# Nanobody variants against an Aeromonas DUF4348 domain-containing protein

Target, a DUF4348 domain-containing protein from Aeromonas: MKIPQLFKLVILLFMSSQCIAESCPADSFDDFSRIFINEIEVQTRYTAKPVDIVFYQDLDGDIKEVNESRFFKLSDFPVVSSKGADGDREIKIDKDNLEAVIKGRDSGYQVSLSFSKKDKCWYLVKITDHSM

Starting nanobody (numbered sequentially, not by an antibody scheme): QVQLVESGGGLVQAGGSLRLSCAASGFTFSLYRMAWFRRAPGKEREFVAAISRSGRKTFYTDSVKGRFTISRDHAKNTVSLQMNSLRPEDTAVYYCATPGILLDRYYWGQGTRVTVSA

This is the structural model for those sequences.
């Protein structure tokens, strides 16, 4: 006689997931990007699949841009943070380019997050690693 | 599987020098930044130095600028930290590290102990 309890549990979990998926974390880009950087659950839901990854190789003074597309696994998150192994980081929001720039104080860490709006919600669509 | 193995730690008197080395394997070494971190007794791990993928750019925390030099050797897959003018406050376990392709994940070595006596 446990079928009714299992059925109620499944409905609750389904309704909880639907509620989260039906509303956006924030309307404004500024609010969304700050929430995204600080909340792992927002990163897992609002990162594009795939997401574009850009980084640079310095080959004897010839800087080459490398582009790839990646499907992040749940275990890959968080992909960014306002604090890392290198300590606290500066975050700058660039509304004109729909980017958030995260920079380490002394470490040479620098990453840009590029966002796009899809079906009412903001999504991370590109990560650019400017770290040298 | 990524492996980072530090060596060269030891006991040294203040004002002395020590050279740390880190052997890297299990990844394409030239594609990755390399870094040194340290953890002093009773303190959190802190950033010390980093070197770019090509070796052309280096970064240092303020307290070690002018005393420490990070370098890398792509032929030997090693990164080194030359530590000069050592002070008792440089006493720590020193860790070789590299951020993974995911930008915010580090692979860590086991550490090598440096003790600087007065």
């Amino acid at each position: 006689m446990k079928i009714p309890q299992l059925f109620k549990l499944v409905i609750l979990l389904f309704m909880s997931s639907q509620c989260i998926a039906e509303s956006c974390p924030a309307d404004s880009f500024d609010d969304f990007s700050r929430i995204f950087i600080n909340e792992i659950e927002v990163q897992t839901r609002y990162t594009a699949k795939p997401v574009d990854i850009v980084f640079y190789q310095d080959l004897d003074g010839d800087i080459k841009e490398v582009n790839e597309s990646r499907f992040f696994k749940l275990s890959d998150f968080p992909v960014v943070s306002s604090k890392g192994a290198d300590g606290d980081r500066e975050i700058k929001i660039d509304k004109d380019n729909l980017e958030a720039v995260i920079k380490g104080r002394d470490s040479g860490y620098q990453v840009s997050l590029s966002f796009s709006k899809k079906d009412k919600c903001w999504y991370l669509v590109k990560i650019t690693d400017h770290s040298m | 599987q990524v492996q980072l193995v530090e060596s060269g730690g030891g006991l040294v008197q203040a004002g002395g020098s020590l050279r740390l080395s880190c052997a890297a394997s299990g990844f394409t070494f030239s594609l990755y930044r390399m870094a040194w971190f340290r953890r002093a007794p009773g303190k959190e791990r802190e950033f010390v130095a980093a070197i770019s993928r090509s070796g052309r750019k280096t970064f240092y925390t303020d307290s070690v600028k002018g005393r420490f030099t990070i370098s890398r050797d792509h032929a030997k897959n090693t990164v080194s930290l030359q530590m000069n003018s050592l002070r008792p406050e440089d006493t720590a376990v020193y860790y070789c590290a590299t951020p993974g392709i995911l930008l915010d994940r580090y692979y860590w070595g086991q550490g090598t102990r440096v003790t600087v006596s007065a």

All structures and binding outcomes described here were predicted computationally rather than measured.

## Y106H

The binder carrying Y106H was predicted to bind far less well than the starting design, which served as the first reference. In CDR3, Y106 had packed against target A85. The mutant could not be placed reliably on the target, so the importance of the larger, less polar ring could only be inferred.

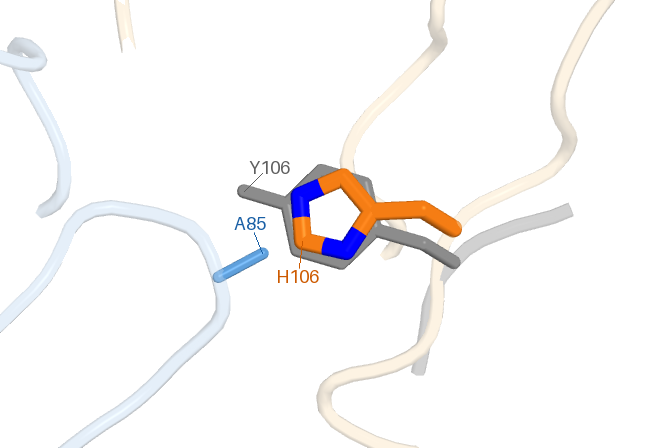
Y106H beside target A85, with the old side chain in gray, the new one in orange and target residues in blue. These views use one predicted model apiece and draw its polar contacts as dashes; only those that persist from model to model count as bonds in the text.

## L103K

L103K in CDR3 gave a poorer predicted binder than the reference. Leucine had rested against target V111, I127 and D129, whereas lysine kept only D129, forming a salt bridge with it. Elsewhere, binder D104 gained a hydrogen bond to target S81, and binder R53 lost its backbone bond to target M132. The new charge pair apparently did not repay the lost hydrophobic packing.

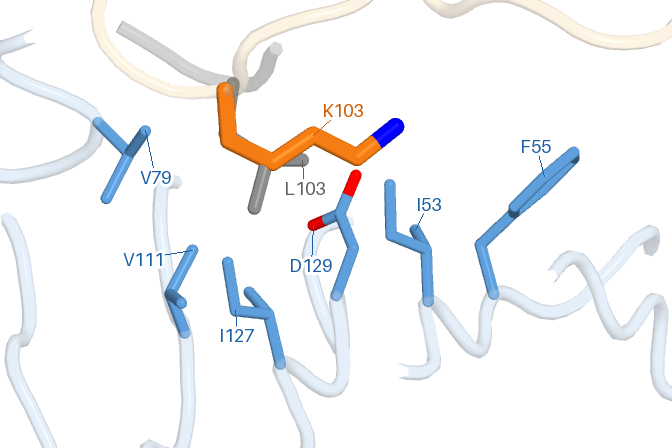
L103K among target I53, F55, V79, V111, I127 and D129.

## D104S

When D104S was introduced, the modelled complex was far weaker. This CDR3 aspartate had formed a salt bridge with target R89 and a hydrogen bond to the backbone of target S81. No dependable binding mode emerged with serine, which is shorter and lacks the charge to pair with arginine.

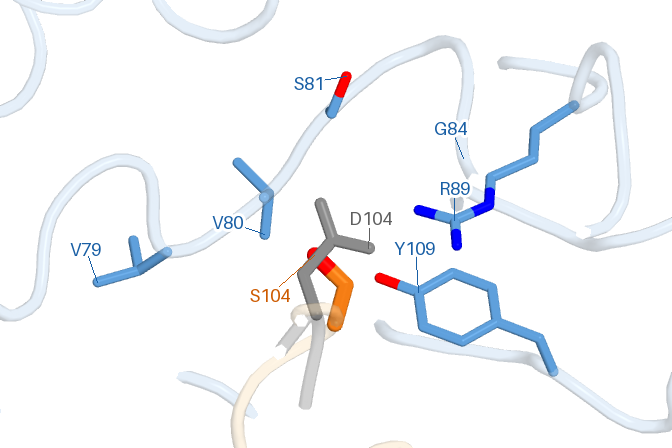
D104S near target V79, V80, S81 and R89.

## S54K

The S54K mutant was predicted to fall far short of the reference. In CDR2, S54 had lain against target D58 and hydrogen-bonded to it. Although lysine might seem suited to an acidic neighbour, the mutant's position on the target was uncertain, suggesting that a small side chain mattered more here than opposite charge.

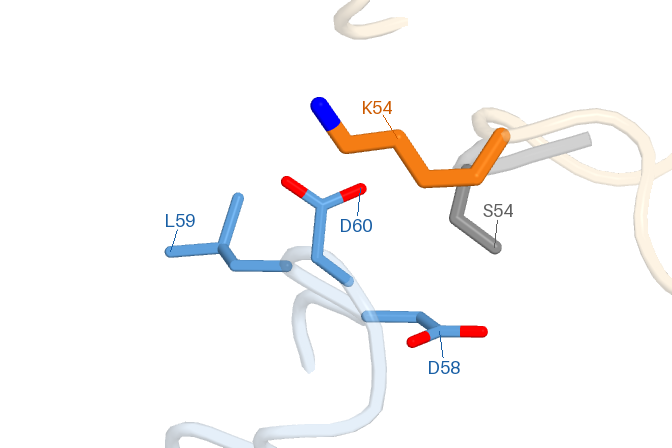
S54K beside target D58, L59 and D60.

## L102G

L102G yielded a better predicted binder and became the reference. In CDR3, leucine had packed against target F72 and D76, while glycine only grazed the surface around target I53, F72 and I127. However, binder I101 now packed against target F55, and binder D104 gained packing and a backbone hydrogen bond with target V79. Hydrogen bonds from binder R53 to target M132 and from binder R105 to target D76 were lost. Removing the side chain probably let the neighbouring loop residues settle more favorably.

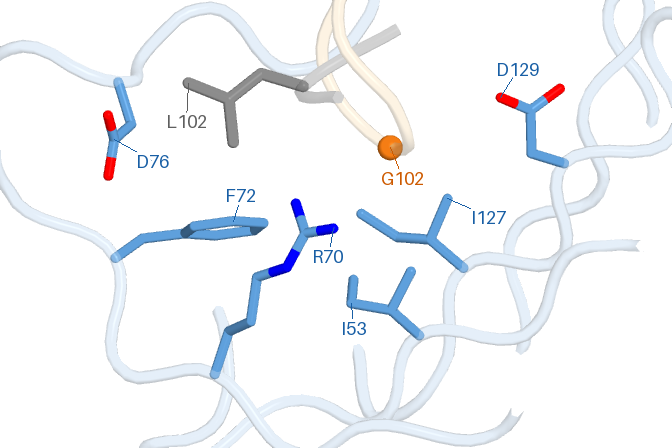
L102G with target I53, R70, F72, D76, I127 and D129.

## G100N

When G100N was added, the computed complex was tighter, and G100N/L102G became the reference. Glycine had only brushed target D129, and asparagine made no lasting contact with the target. Further along CDR3, R105 gained packing against target D76 and recovered its hydrogen bond to that residue's backbone. The benefit may therefore have been indirect, through the shape of the loop.

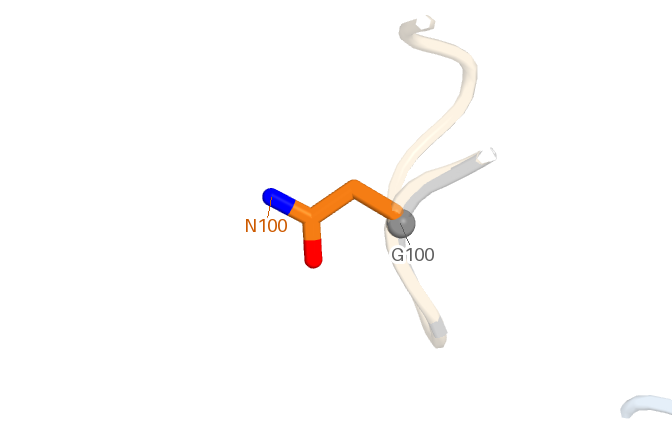
G100N, with no target residue near enough to be drawn.

## F59Y

The binder carrying F59Y matched the reference in predicted binding, and the mutation was not kept. Either ring at this CDR2 position packed against target S107 and G108, and the added hydroxyl found no evident partner.

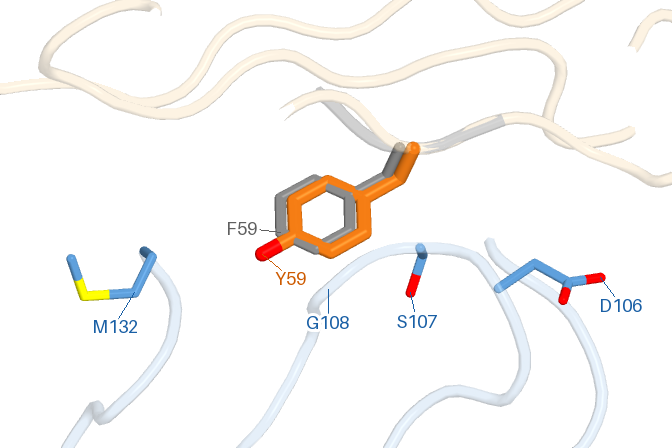
F59Y near target D106, S107, G108 and M132.

## D104G

D104G produced a far poorer predicted binder than the reference. The aspartate had packed against target V79 and V80, hydrogen-bonded to S81 and paired with R89. As with serine, no reliable complex was obtained, consistent with the carboxylate anchoring CDR3.

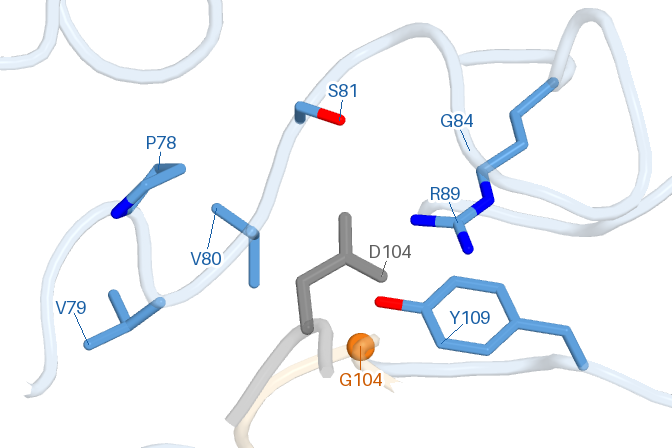
D104G with target V79, V80, S81 and R89.

## G102I

With G102I, the modelled complex was weaker than the reference. Isoleucine packed against target I53, I127 and D129, but binder I101 lost a backbone hydrogen bond to target R70, and binder D104 lost its packing against target V79. Both leucine and isoleucine thus ranked below glycine, suggesting that bulk here cost the neighbouring residues more than it contributed.

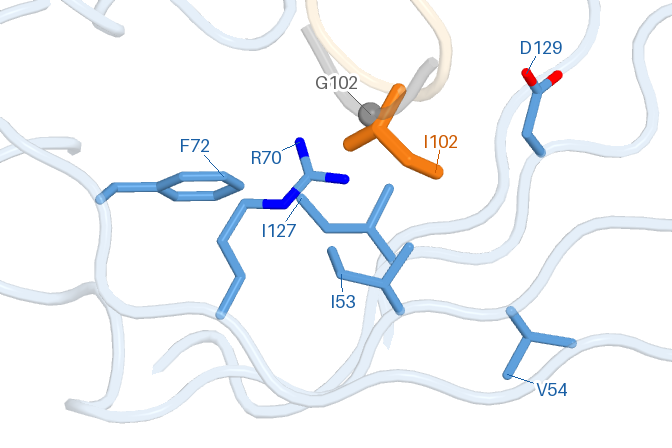
G102I among target I53, R70, F72, I127 and D129.

## L31I

The L31I mutant was predicted to bind about as well as the reference, and leucine was retained. Both isomers at this CDR1 position lay against target Q57, a contact that seemed indifferent to side-chain branching.

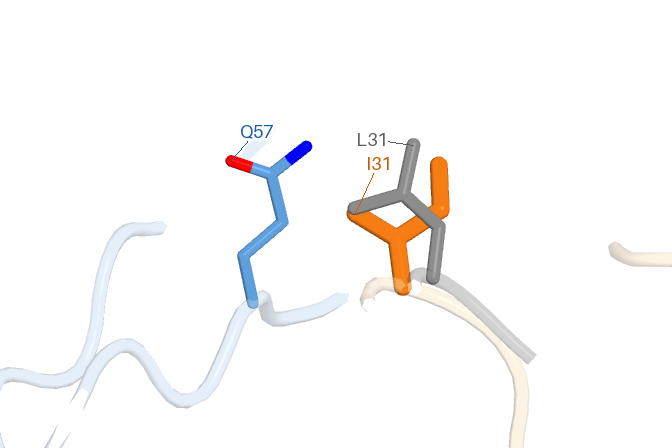
L31I beside target Q57.

## R53Q

R53Q in CDR2 gave a better predicted binder, making R53Q/G100N/L102G the reference. Arginine had hydrogen-bonded to the backbone of target S131. Glutamine instead bonded to the backbones of target Y56 and D58, packed against D58 and restored the main-chain hydrogen bond with target M132. Its shorter amide side chain, able both to donate and to accept hydrogen bonds, probably suited this stretch of backbone better.

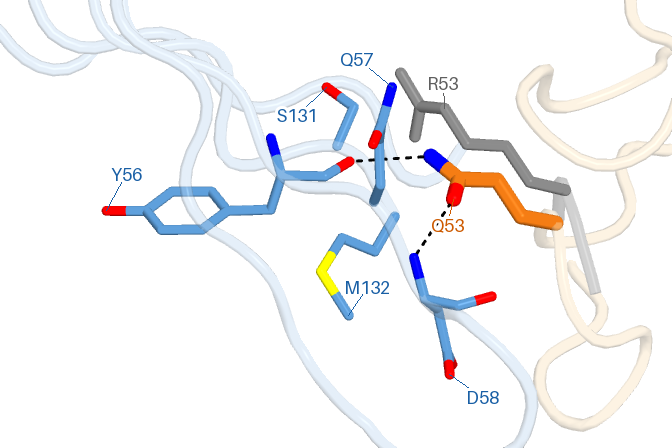
R53Q with target Y56, Q57, D58, S131 and M132.

## R105M

When R105M was introduced, predicted binding was essentially unchanged, and arginine was kept. In CDR3, R105 had hydrogen-bonded to the backbones of target S75 and D76 and packed against D76. Methionine preserved only the packing, implying that the charge and hydrogen bonds were dispensable when a long side chain remained.

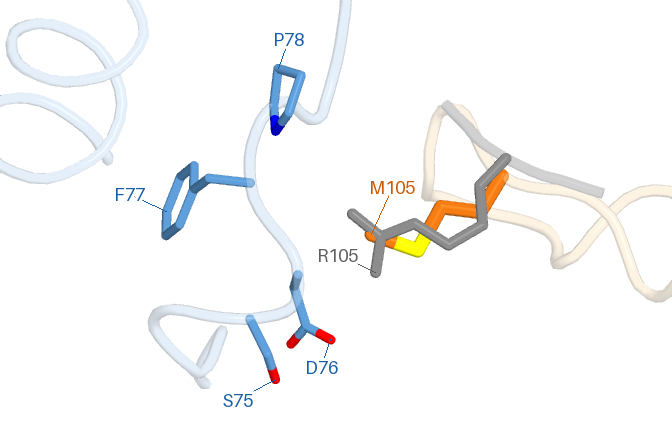
R105M alongside target S75, D76, F77 and P78.

## R56N

The binder carrying R56N was predicted to be on par with the reference and was not carried forward. The salt bridge from this CDR2 arginine to target D58 disappeared, and asparagine formed no persistent contact in its place. That charge pair apparently contributed little.

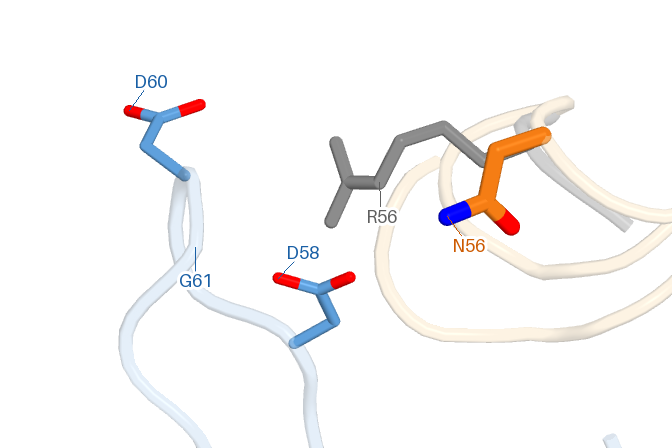
R56N near target D58, D60 and G61.

## R105V

R105V made a poorer predicted binder than the reference. Valine lost the hydrogen bonds to target S75 and D76 and, unlike methionine, also the packing against D76. The short, branched side chain probably could not reach the target, pointing to length as the main requirement.

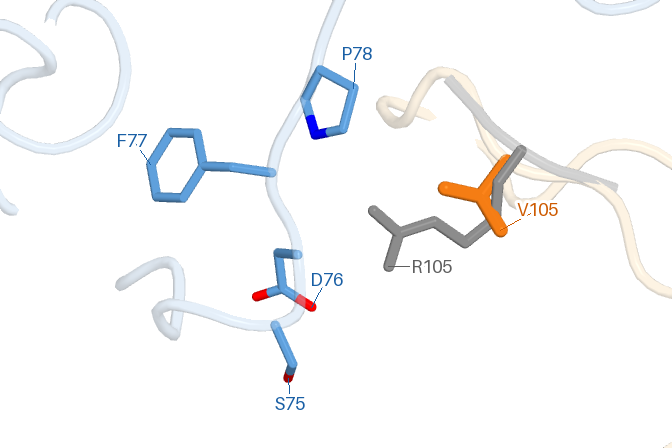
R105V alongside target S75, D76, F77 and P78.

## Q53W

When Q53W was introduced, the computed complex was weaker, and glutamine was retained. Tryptophan packed against target Q57, D58, I63 and M132 but lacked the hydrogen bonds to the backbones of Y56, D58 and M132. Broader packing seemed a poor substitute for well-placed polar contacts.

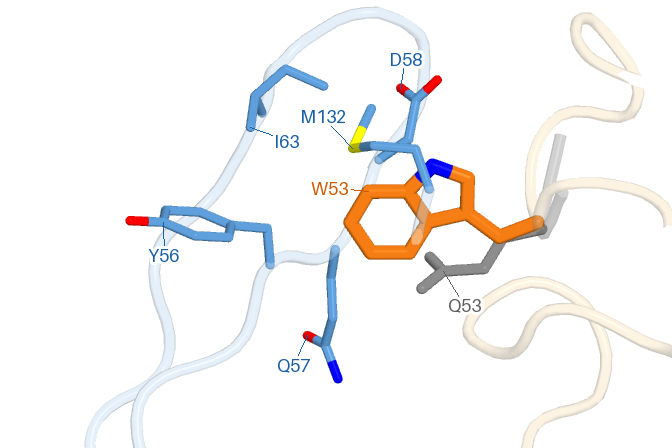
Q53W among target Y56, Q57, D58, I63 and M132.

## R53Q/G100N/L102G

The best design overall carried R53Q/G100N/L102G and was predicted to bind far better than the starting nanobody, with a confidently modelled interface.

Final sequence: QVQLVESGGGLVQAGGSLRLSCAASGFTFSLYRMAWFRRAPGKEREFVAAISQSGRKTFYTDSVKGRFTISRDHAKNTVSLQMNSLRPEDTAVYYCATPNIGLDRYYWGQGTRVTVSA

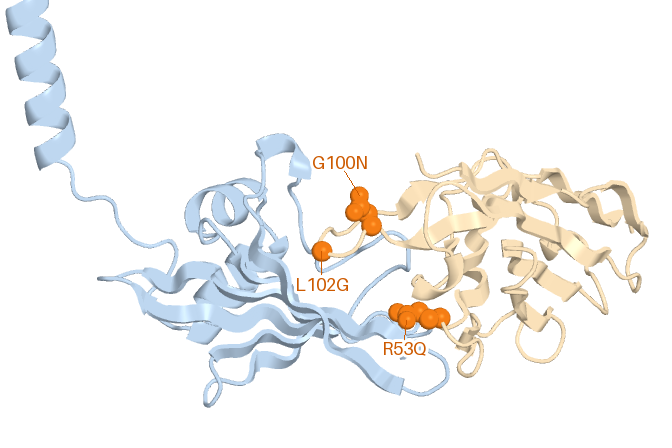
The whole final complex, with the target in pale blue, the binder in pale orange and the side chains that differ from the start as orange spheres.

In this model, binder L103 lay against target F72 and D76, the original partners of binder L102, suggesting that CDR3 had rearranged. Binder R33 formed a salt bridge with target D129. In the framework, F37 and W108 packed against target A85, and F47 against target D86, D106 and S107. R33 and these framework residues were not varied.

Overall, the predictions favored a binder anchored by D104 against target S81 and R89, with tyrosine at 106 against target A85 and a small hydrogen-bonding serine at 54 beside target D58. Every replacement tried at these positions was heavily penalized. Elsewhere in CDR3 they favored asparagine at 100, glycine at 102, a hydrophobic leucine at 103 and a long side chain at 105, while in CDR2 they preferred glutamine at 53 for bonding to the target backbone. Binder positions 31, 56 and 59 tolerated the mutations tested. The predictions argued against removing the acid at 104, placing histidine at 106 or lysine at 54 or 103, adding bulk at 53 or 102, and shortening 105 to valine.